Our target was the TonB C-terminal domain-containing protein from Xanthobacteraceae.

Target sequence: MSGALAKLWLGFTFAMAFALASPAGFALEARLPVNAVPVGTMDELGKALFACWAPPVGTEGSEITFRFGLTAKGELRGKPLASYSVLTGSKERQRAFVEAALLALSRCTPVRMTEQFARVAASRVLILRFVSGERRA

Starting minibinder: MKKYLEFQEPPETPPELLRMRIEDKLNSDGSSDDDLIDKLELFRKIFKKLGYKPNPDKHSYYKPKQ

Folding the sequences together gives this model.
């Protein structure tokens, strides 16, 4: 019996009553993790998150650092906060750079983590740094 | 490869706490992300006015003493 329970299920079943705040919709919107192998270290986590980073053309010299959290399931916890930036070029290029960085975080989460690493990572604030091109020495 | 992802070192530094407070205020008064670039420039200007200097190597700000 698949969709039909939708009725019963859609009745916002009682998970719904708990979840009048949310959850039935979440089952439909759960995104699969982007990585096949769970990450277990900071280096692996960074590599997984950077897989979606593509600096826009013409944004060389720009940098931005985000502070953010992950849930134990590897999902972004709320909106990342920019803690540092050096933005070059026109306002349009600066926006393209920043939006690409935010998109990278959005596209490469949820990130699958080992259970042990997830407990560590989900309890801490993460700092992730995006750079386009070489920085000035 | 340079360090691009790390945990925030506790305790949080004063400039990070200040930025979080400003961001909360801007978000609570209905500001959206549609002018993110101006928001970032405002943060930079406020930090400069308060005597903070950039530390590009650490992607952060610090306040020199005297």
């Amino acid at each position: 019996m698949s969709g039909a329970l939708a009725k019963l299920w859609l009745g916002f079943t009682f998970a719904m009553a708990f979840a009048l705040a949310s959850p039935a919709g979440f089952a439909l919107e759960a995104r699969l993790p982007v990585n096949a192998v769970p990450v277990g270290t900071m280096d692996e986590l960074g590599k997984a998150l950077f897989a979606c980073w593509a600096p826009p053309v013409g944004t060389e010299g720009s940098e931005i650092t985000f502070r953010f959290g992950l849930t134990a399931k590897g999902e972004l916890r709320g909106k990342p906060l920019a803690s540092y930036s050096v933005l070059t070029g026109s306002k349009e290029r600066q926006r393209a750079f920043v939006e690409a960085a935010l998109l990278a975080l959005s596209r490469c989460t949820p990130v699958r983590m080992t259970e042990q690493f997830a407990r560590v990572a989900a309890s801490r604030v993460l700092i992730l740094r995006f750079v386009s091109g070489e920085r000035r020495a | 490869m340079k360090k691009y992802l790390e945990f925030q070192e506790p305790p949080e530094t004063p400039p990070e706490l200040l930025r979080m407070r400003i961001e909360d205020k801007l978000n609570s008064d209905g500001s959206s992300d549609d002018d993110l670039i101006d928001k970032l420039e405002l943060f930079r200007k406020i930090f400069k006015k308060l005597g903070y200097k950039p530390n590009p190597d650490k992607h952060s700000y610090y306040k020199p003493k005297q």

All structures and binding effects were computed, not measured.

The first variant carried G30V, in a loop of the starting binder, which could not be placed reliably on the target. Swapping it in greatly boosted predicted binding, and this variant became the reference, the best design so far. V30 only grazed target K79, so the benefit may have come from restricting a flexible loop.

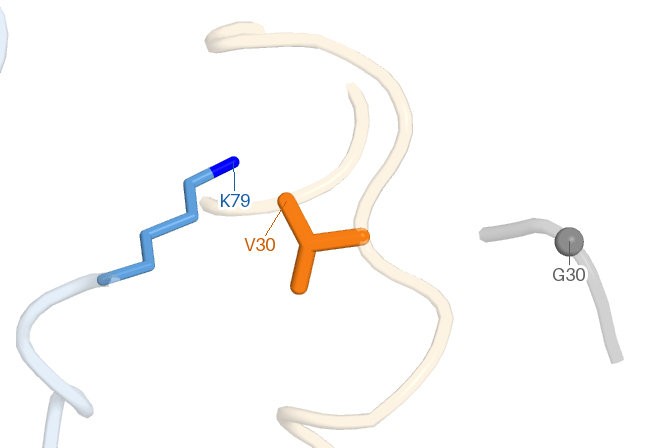
G30V beside target K79, with the old binder laid onto the new pose (old side chain gray, new one orange, target residues blue). The close-ups each come from a single predicted structure, whose polar contacts are dashed; the discussion ignores those that don't recur across predictions.

Next came H59G, in the binder's third strand, where histidine lay against target T65 and R129 and hydrogen-bonded to the latter. The result was likely a better binder, and it became the reference. G59 made a backbone hydrogen bond to target S83, suggesting that losing the side chain let the main chain settle against the target.

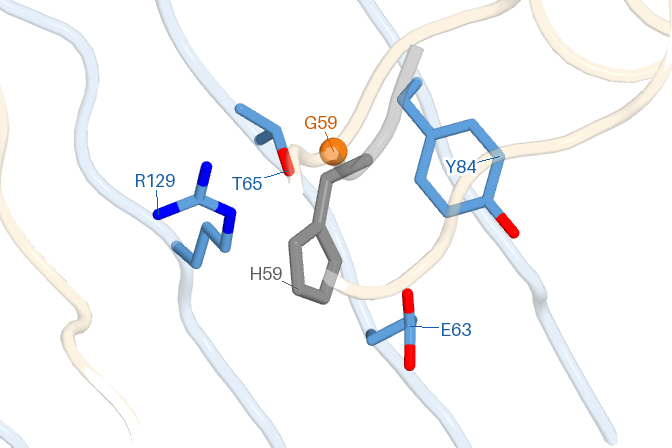
H59G with target E63, T65, Y84 and R129.

N55Q lengthened a second-strand side chain that just brushed target Y84. Our model estimated that binding hardly changed, and N55 stayed. Glutamine found no lasting contact, so that light touch probably mattered little.

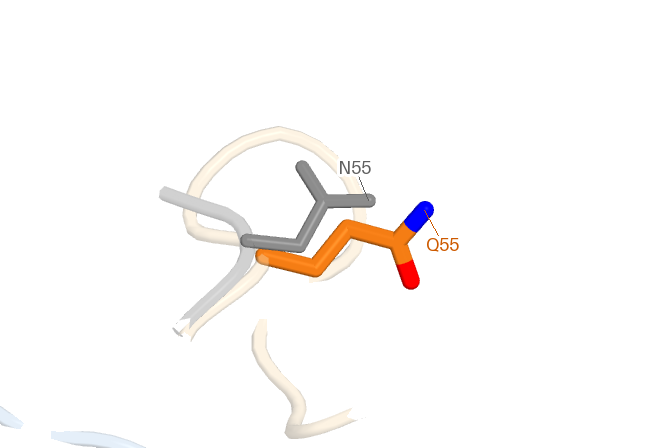
N55Q, with no target residue near enough to draw.

F7P, in the first strand, replaced a ring nestled among target M42, V120, A121, R124 and L126. The prediction was unfavorable, so F7 stayed. Proline reached only M42 and R124, and binder L5 traded target L126 for F68. Proline likely covered this largely hydrophobic patch poorly, and may also have distorted the strand.

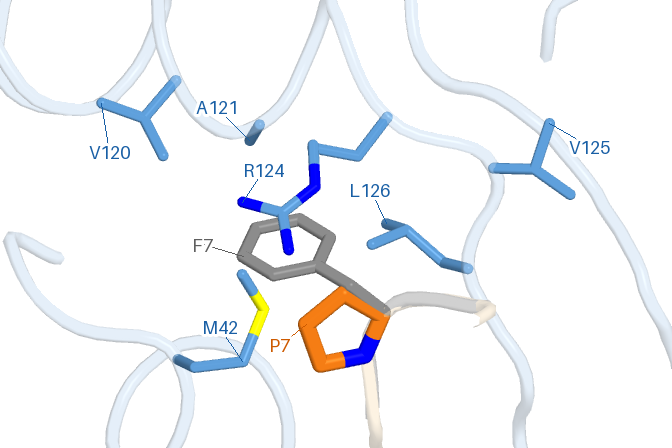
F7P with target M42, V120, A121, R124 and L126.

D24G, in the first helix, replaced an aspartate that formed a salt bridge with target R67. With it applied, predicted binding went down sharply, and D24 was retained. G24 had no stable contact, the pose shifted, and binder M20 and E23 lost R67 too, although Q8 gained a hydrogen bond to it. Glycine may have loosened the helix as well as removing a charge.

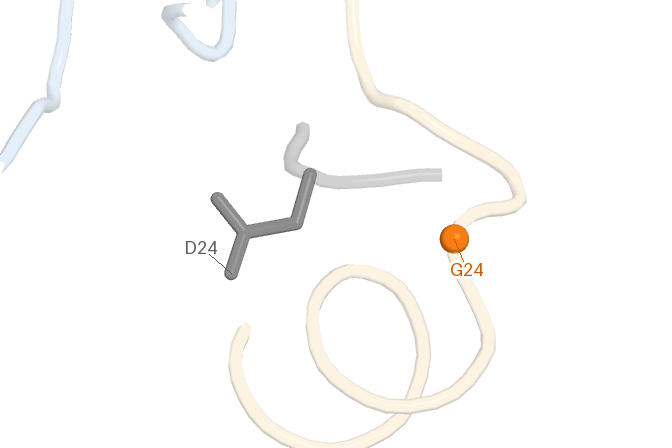
D24G, with the old binder laid onto the new pose and no target residue near enough to draw.

Along the same helix, N27S shortened a residue that touched target L81 and A82 and hydrogen-bonded to the A82 backbone. The swap impaired modelled binding and was dropped. Serine kept the hydrogen bond but lost the packing against A82, while binder M20 left target R67. The bond alone was apparently insufficient.

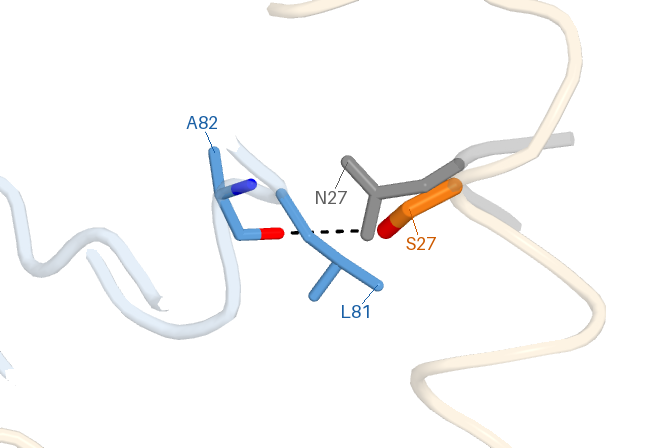
N27S with target L81 and A82.

Y61Q removed a third-strand ring that rested on target Y84. This was predicted to be a far poorer binder than the reference, which kept Y61. The variant could not be positioned reliably, so we had no new contacts to read, but the paired tyrosines may have anchored the complex.

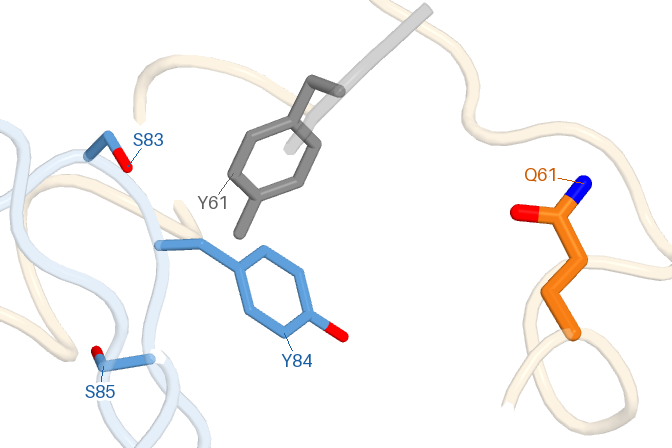
Y61Q laid onto the earlier design's pose, with target S83, Y84 and S85.

G59I put a branched side chain on the third-strand glycine whose backbone bonded to target S83. Our model estimated diminished binding, so glycine remained. Isoleucine touched target T65, I127 and R129 but lacked that bond. Since histidine also trailed glycine, backbone freedom or small size seemed to matter more than side-chain contact here.

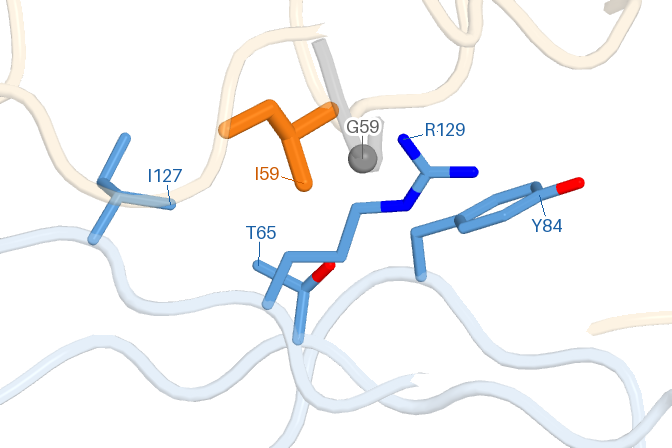
G59I with target T65, Y84, I127 and R129.

In the second helix, L40F enlarged a leucine lying against target S85. The computed effect was unfavorable, and leucine stayed. The ring reached target I64, A82, Y84 and S85, but binder Y4 lost its packing against target R129. The added bulk may have disturbed the fit elsewhere.

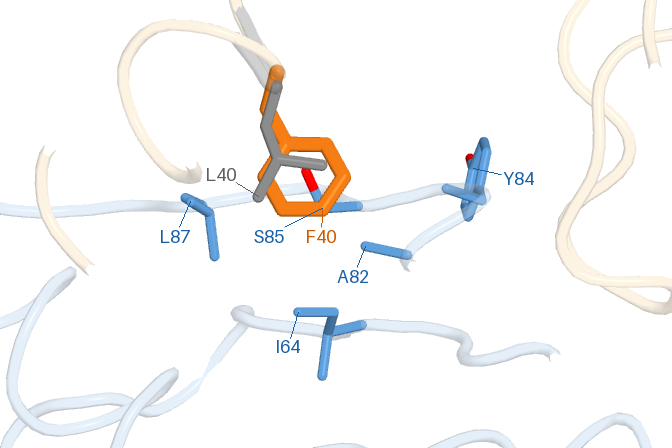
L40F with target I64, A82, Y84, S85 and L87.

L40V shortened that same leucine beside target S85. Predicted binding went down, leaving the reference unchanged. Valine still touched S85, and binder V30 gained a backbone hydrogen bond to target K79, so the contacts did not explain the loss. Valine's weaker preference for helices was one possible cause.

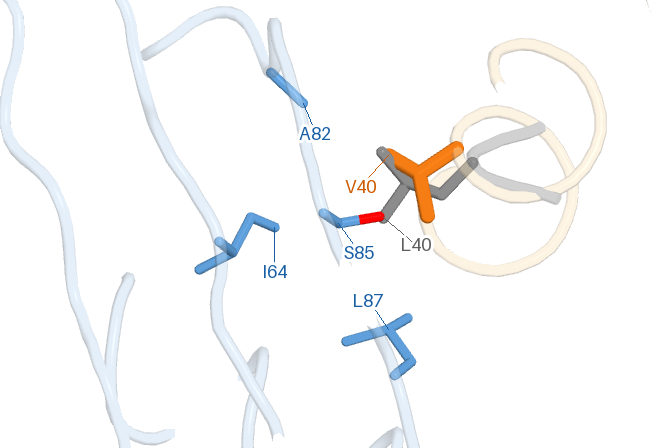
L40V with target I64, A82, S85 and L87.

Back in the first helix, D24E lengthened the acid paired with target R67. Swapped into the reference, it left predicted binding about level and was not adopted. E24 lost the salt bridge and merely skimmed target L81, while binder Q8 hydrogen-bonded to R67 and binder R19 brought a like charge near it. The bridge thus seemed dispensable, hinting that glycine's cost lay in flexibility or lost negative charge.

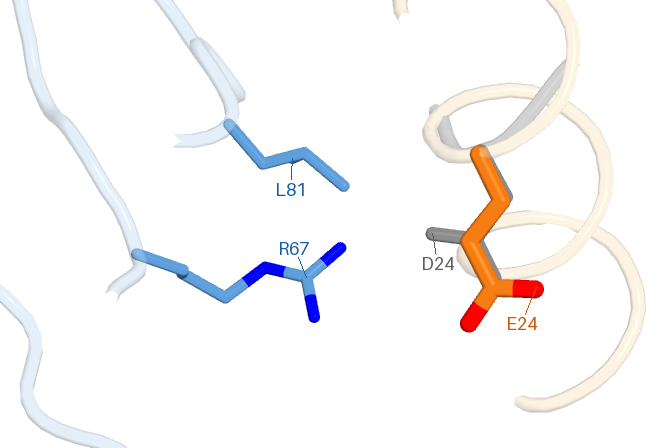
D24E with target R67 and L81.

L36A trimmed a second-helix leucine in slight contact with target A82 and V98. It likely made a poorer binder and was set aside. Alanine had no persistent contact, and packing was lost between binder M20 and target R67, and between binder N27 and target A82. Leucine may have helped support the neighboring helix.

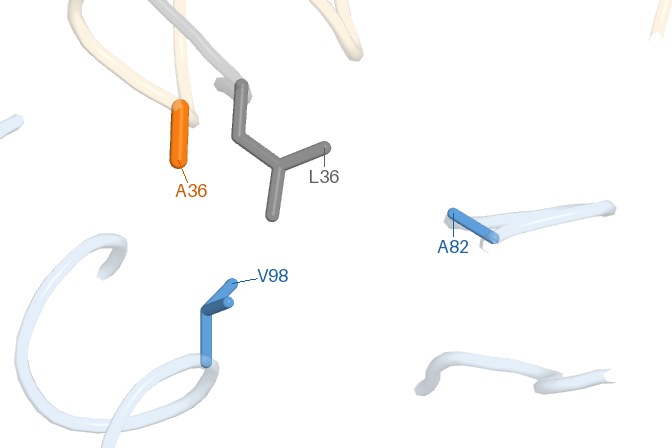
L36A with target A82 and V98.

D33V, also in the second helix, replaced an aspartate sitting near target E99, another acid. Our model estimated that it boosted binding, and this variant became the reference. Valine lay against target R95, V98 and E99, plausibly exchanging charge repulsion for nonpolar contact.

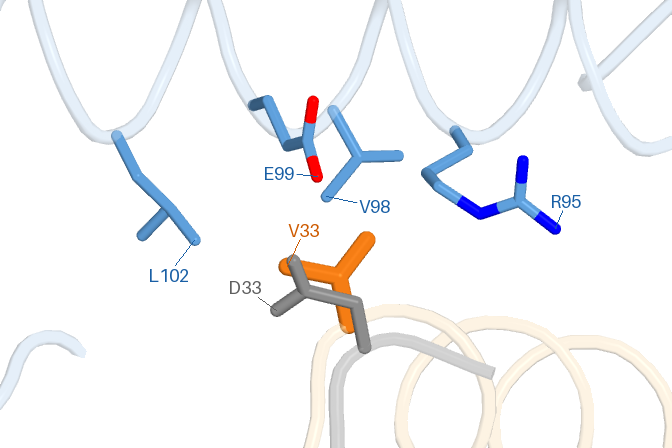
D33V with target R95, V98, E99 and L102.

Farther along that helix, F43M replaced a ring touching target S83. The prediction was favorable, and M43 joined the reference. Methionine touched the same serine, so the contacts offered no explanation, though a flexible side chain may have fitted more easily.

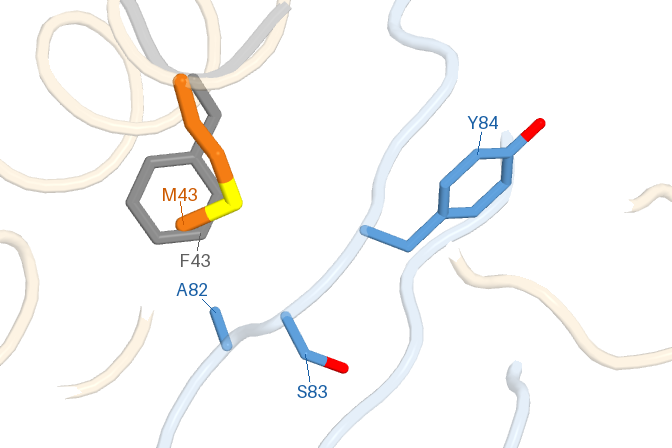
F43M with target A82, S83 and Y84.

F7P was then tried in this updated reference, again removing the first-strand ring from target M42, V120, A121, R124 and L126. Predicted binding fell, and F7 remained. Proline held only M42 and R124, while binder Y4 lost packing against target R129 and V131, and binder L5 against target L126. New contacts, including binder Q8 with target R67, apparently could not compensate.

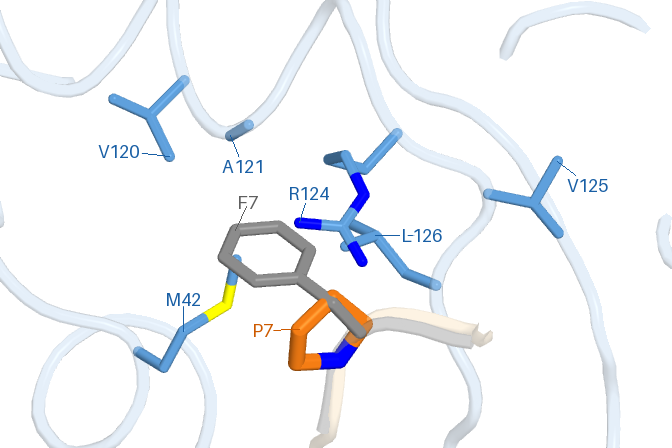
F7P in the updated reference, with target M42, V120, A121, R124 and L126.

M20Y put a ring in the first helix where methionine leaned on target R67. Predicted to be on par with the reference, it was not carried forward. Tyrosine only grazed R67, and a new hydrogen bond from binder Q8 to that arginine may have made up the difference.

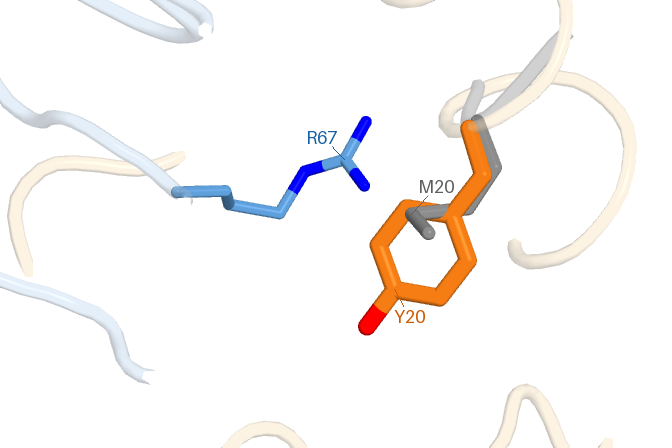
M20Y with target R67.

F7K placed a charge at the first-strand position that contacted target M42, V120, A121, R124 and L126. Our model estimated weaker binding, so phenylalanine was kept. Lysine touched only R124, itself positive, and binder Y4, L5 and M20 each lost some packing. Together with proline, this suggested that the patch needed a large hydrophobic side chain.

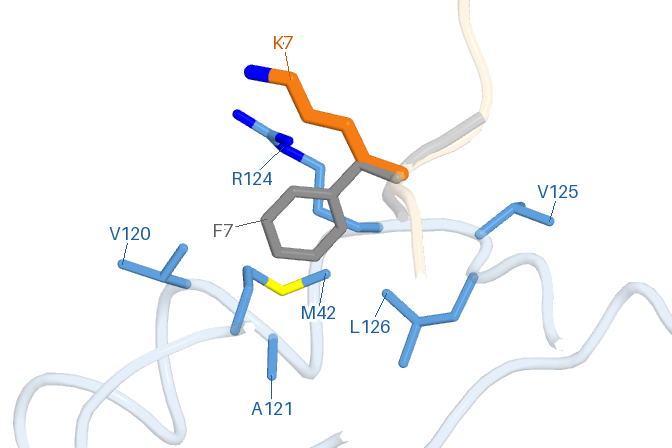
F7K with target M42, V120, A121, R124 and L126.

Y4F removed the hydroxyl from a loop residue that lay against target F50, R129 and V131 and shared a backbone hydrogen bond with R129. Essentially no effect was predicted, and Y4 stayed. Phenylalanine preserved all those contacts, implying that the ring and backbone did the work.

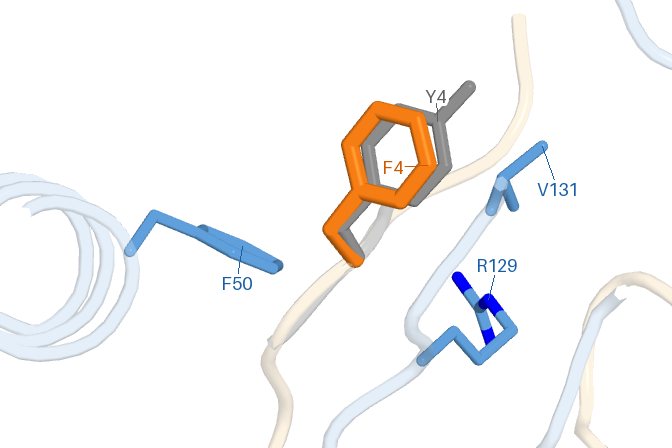
Y4F with target F50, R129 and V131.

L36P put proline in the second helix, where leucine now rested on target A82. With it applied, predicted binding dropped steeply, and L36 was retained. P36 made no lasting contact, binder V33 left target R95 and V98, and binder N27 lost packing against A82. Proline probably distorted the helix, at a cost that outweighed new contacts such as a salt bridge from binder D35 to R95.

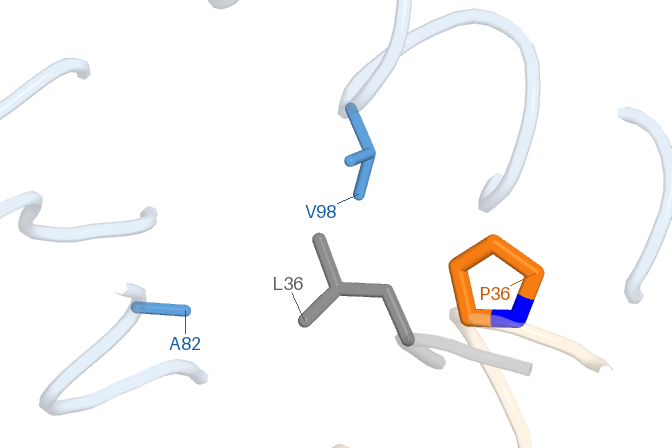
L36P with target A82 and V98.

The best design overall combined G30V, D33V, F43M and H59G. It had a confidently modelled interface and was predicted to bind far better than the start.

Final sequence: MKKYLEFQEPPETPPELLRMRIEDKLNSDVSSVDDLIDKLELMRKIFKKLGYKPNPDKGSYYKPKQ

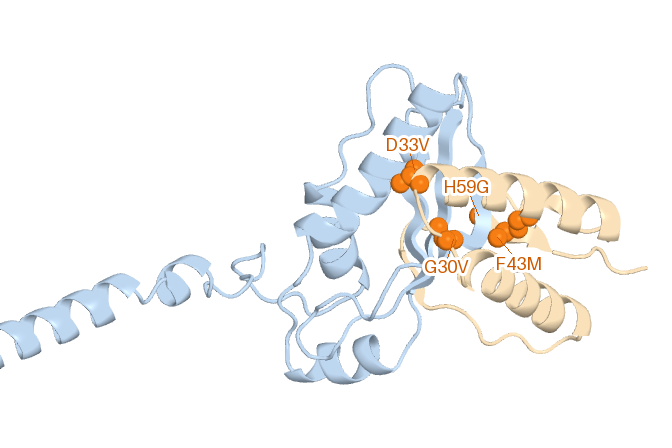
The final complex, with the target pale blue, the binder pale orange and side chains that differ from the start as orange spheres.

So what did this target want? The predictions favored an extended binder segment whose backbone, at Y4, E6 and Q8, paired with target R129, I127 and V125. Alongside it, they favored an aromatic ring at binder position 4 and phenylalanine at 7, which joined L5 on the hydrophobic surface around target M42 and L126. In the third strand, they favored glycine at 59 and tyrosine at 61, the latter against target Y84.

On the binder's helices, the preferred design set acids at 23 and 24 near target R67, and asparagine at 27 against target A82. It had valine at 33, leucines at 36 and 40, and methionine at 43, with valine at 30 in the connecting loop. Binder I37 lay against target L87 and V98, while binder D34 and D38 paired with target R95 and K91, though no substitution tested these three positions.

The predictions argued against an acid facing target E99, lysine beside target R124, proline at binder positions 7 or 36, and glycine at 24 or 30. They also disfavored extra bulk at 40 or 59, even when it touched more of the target.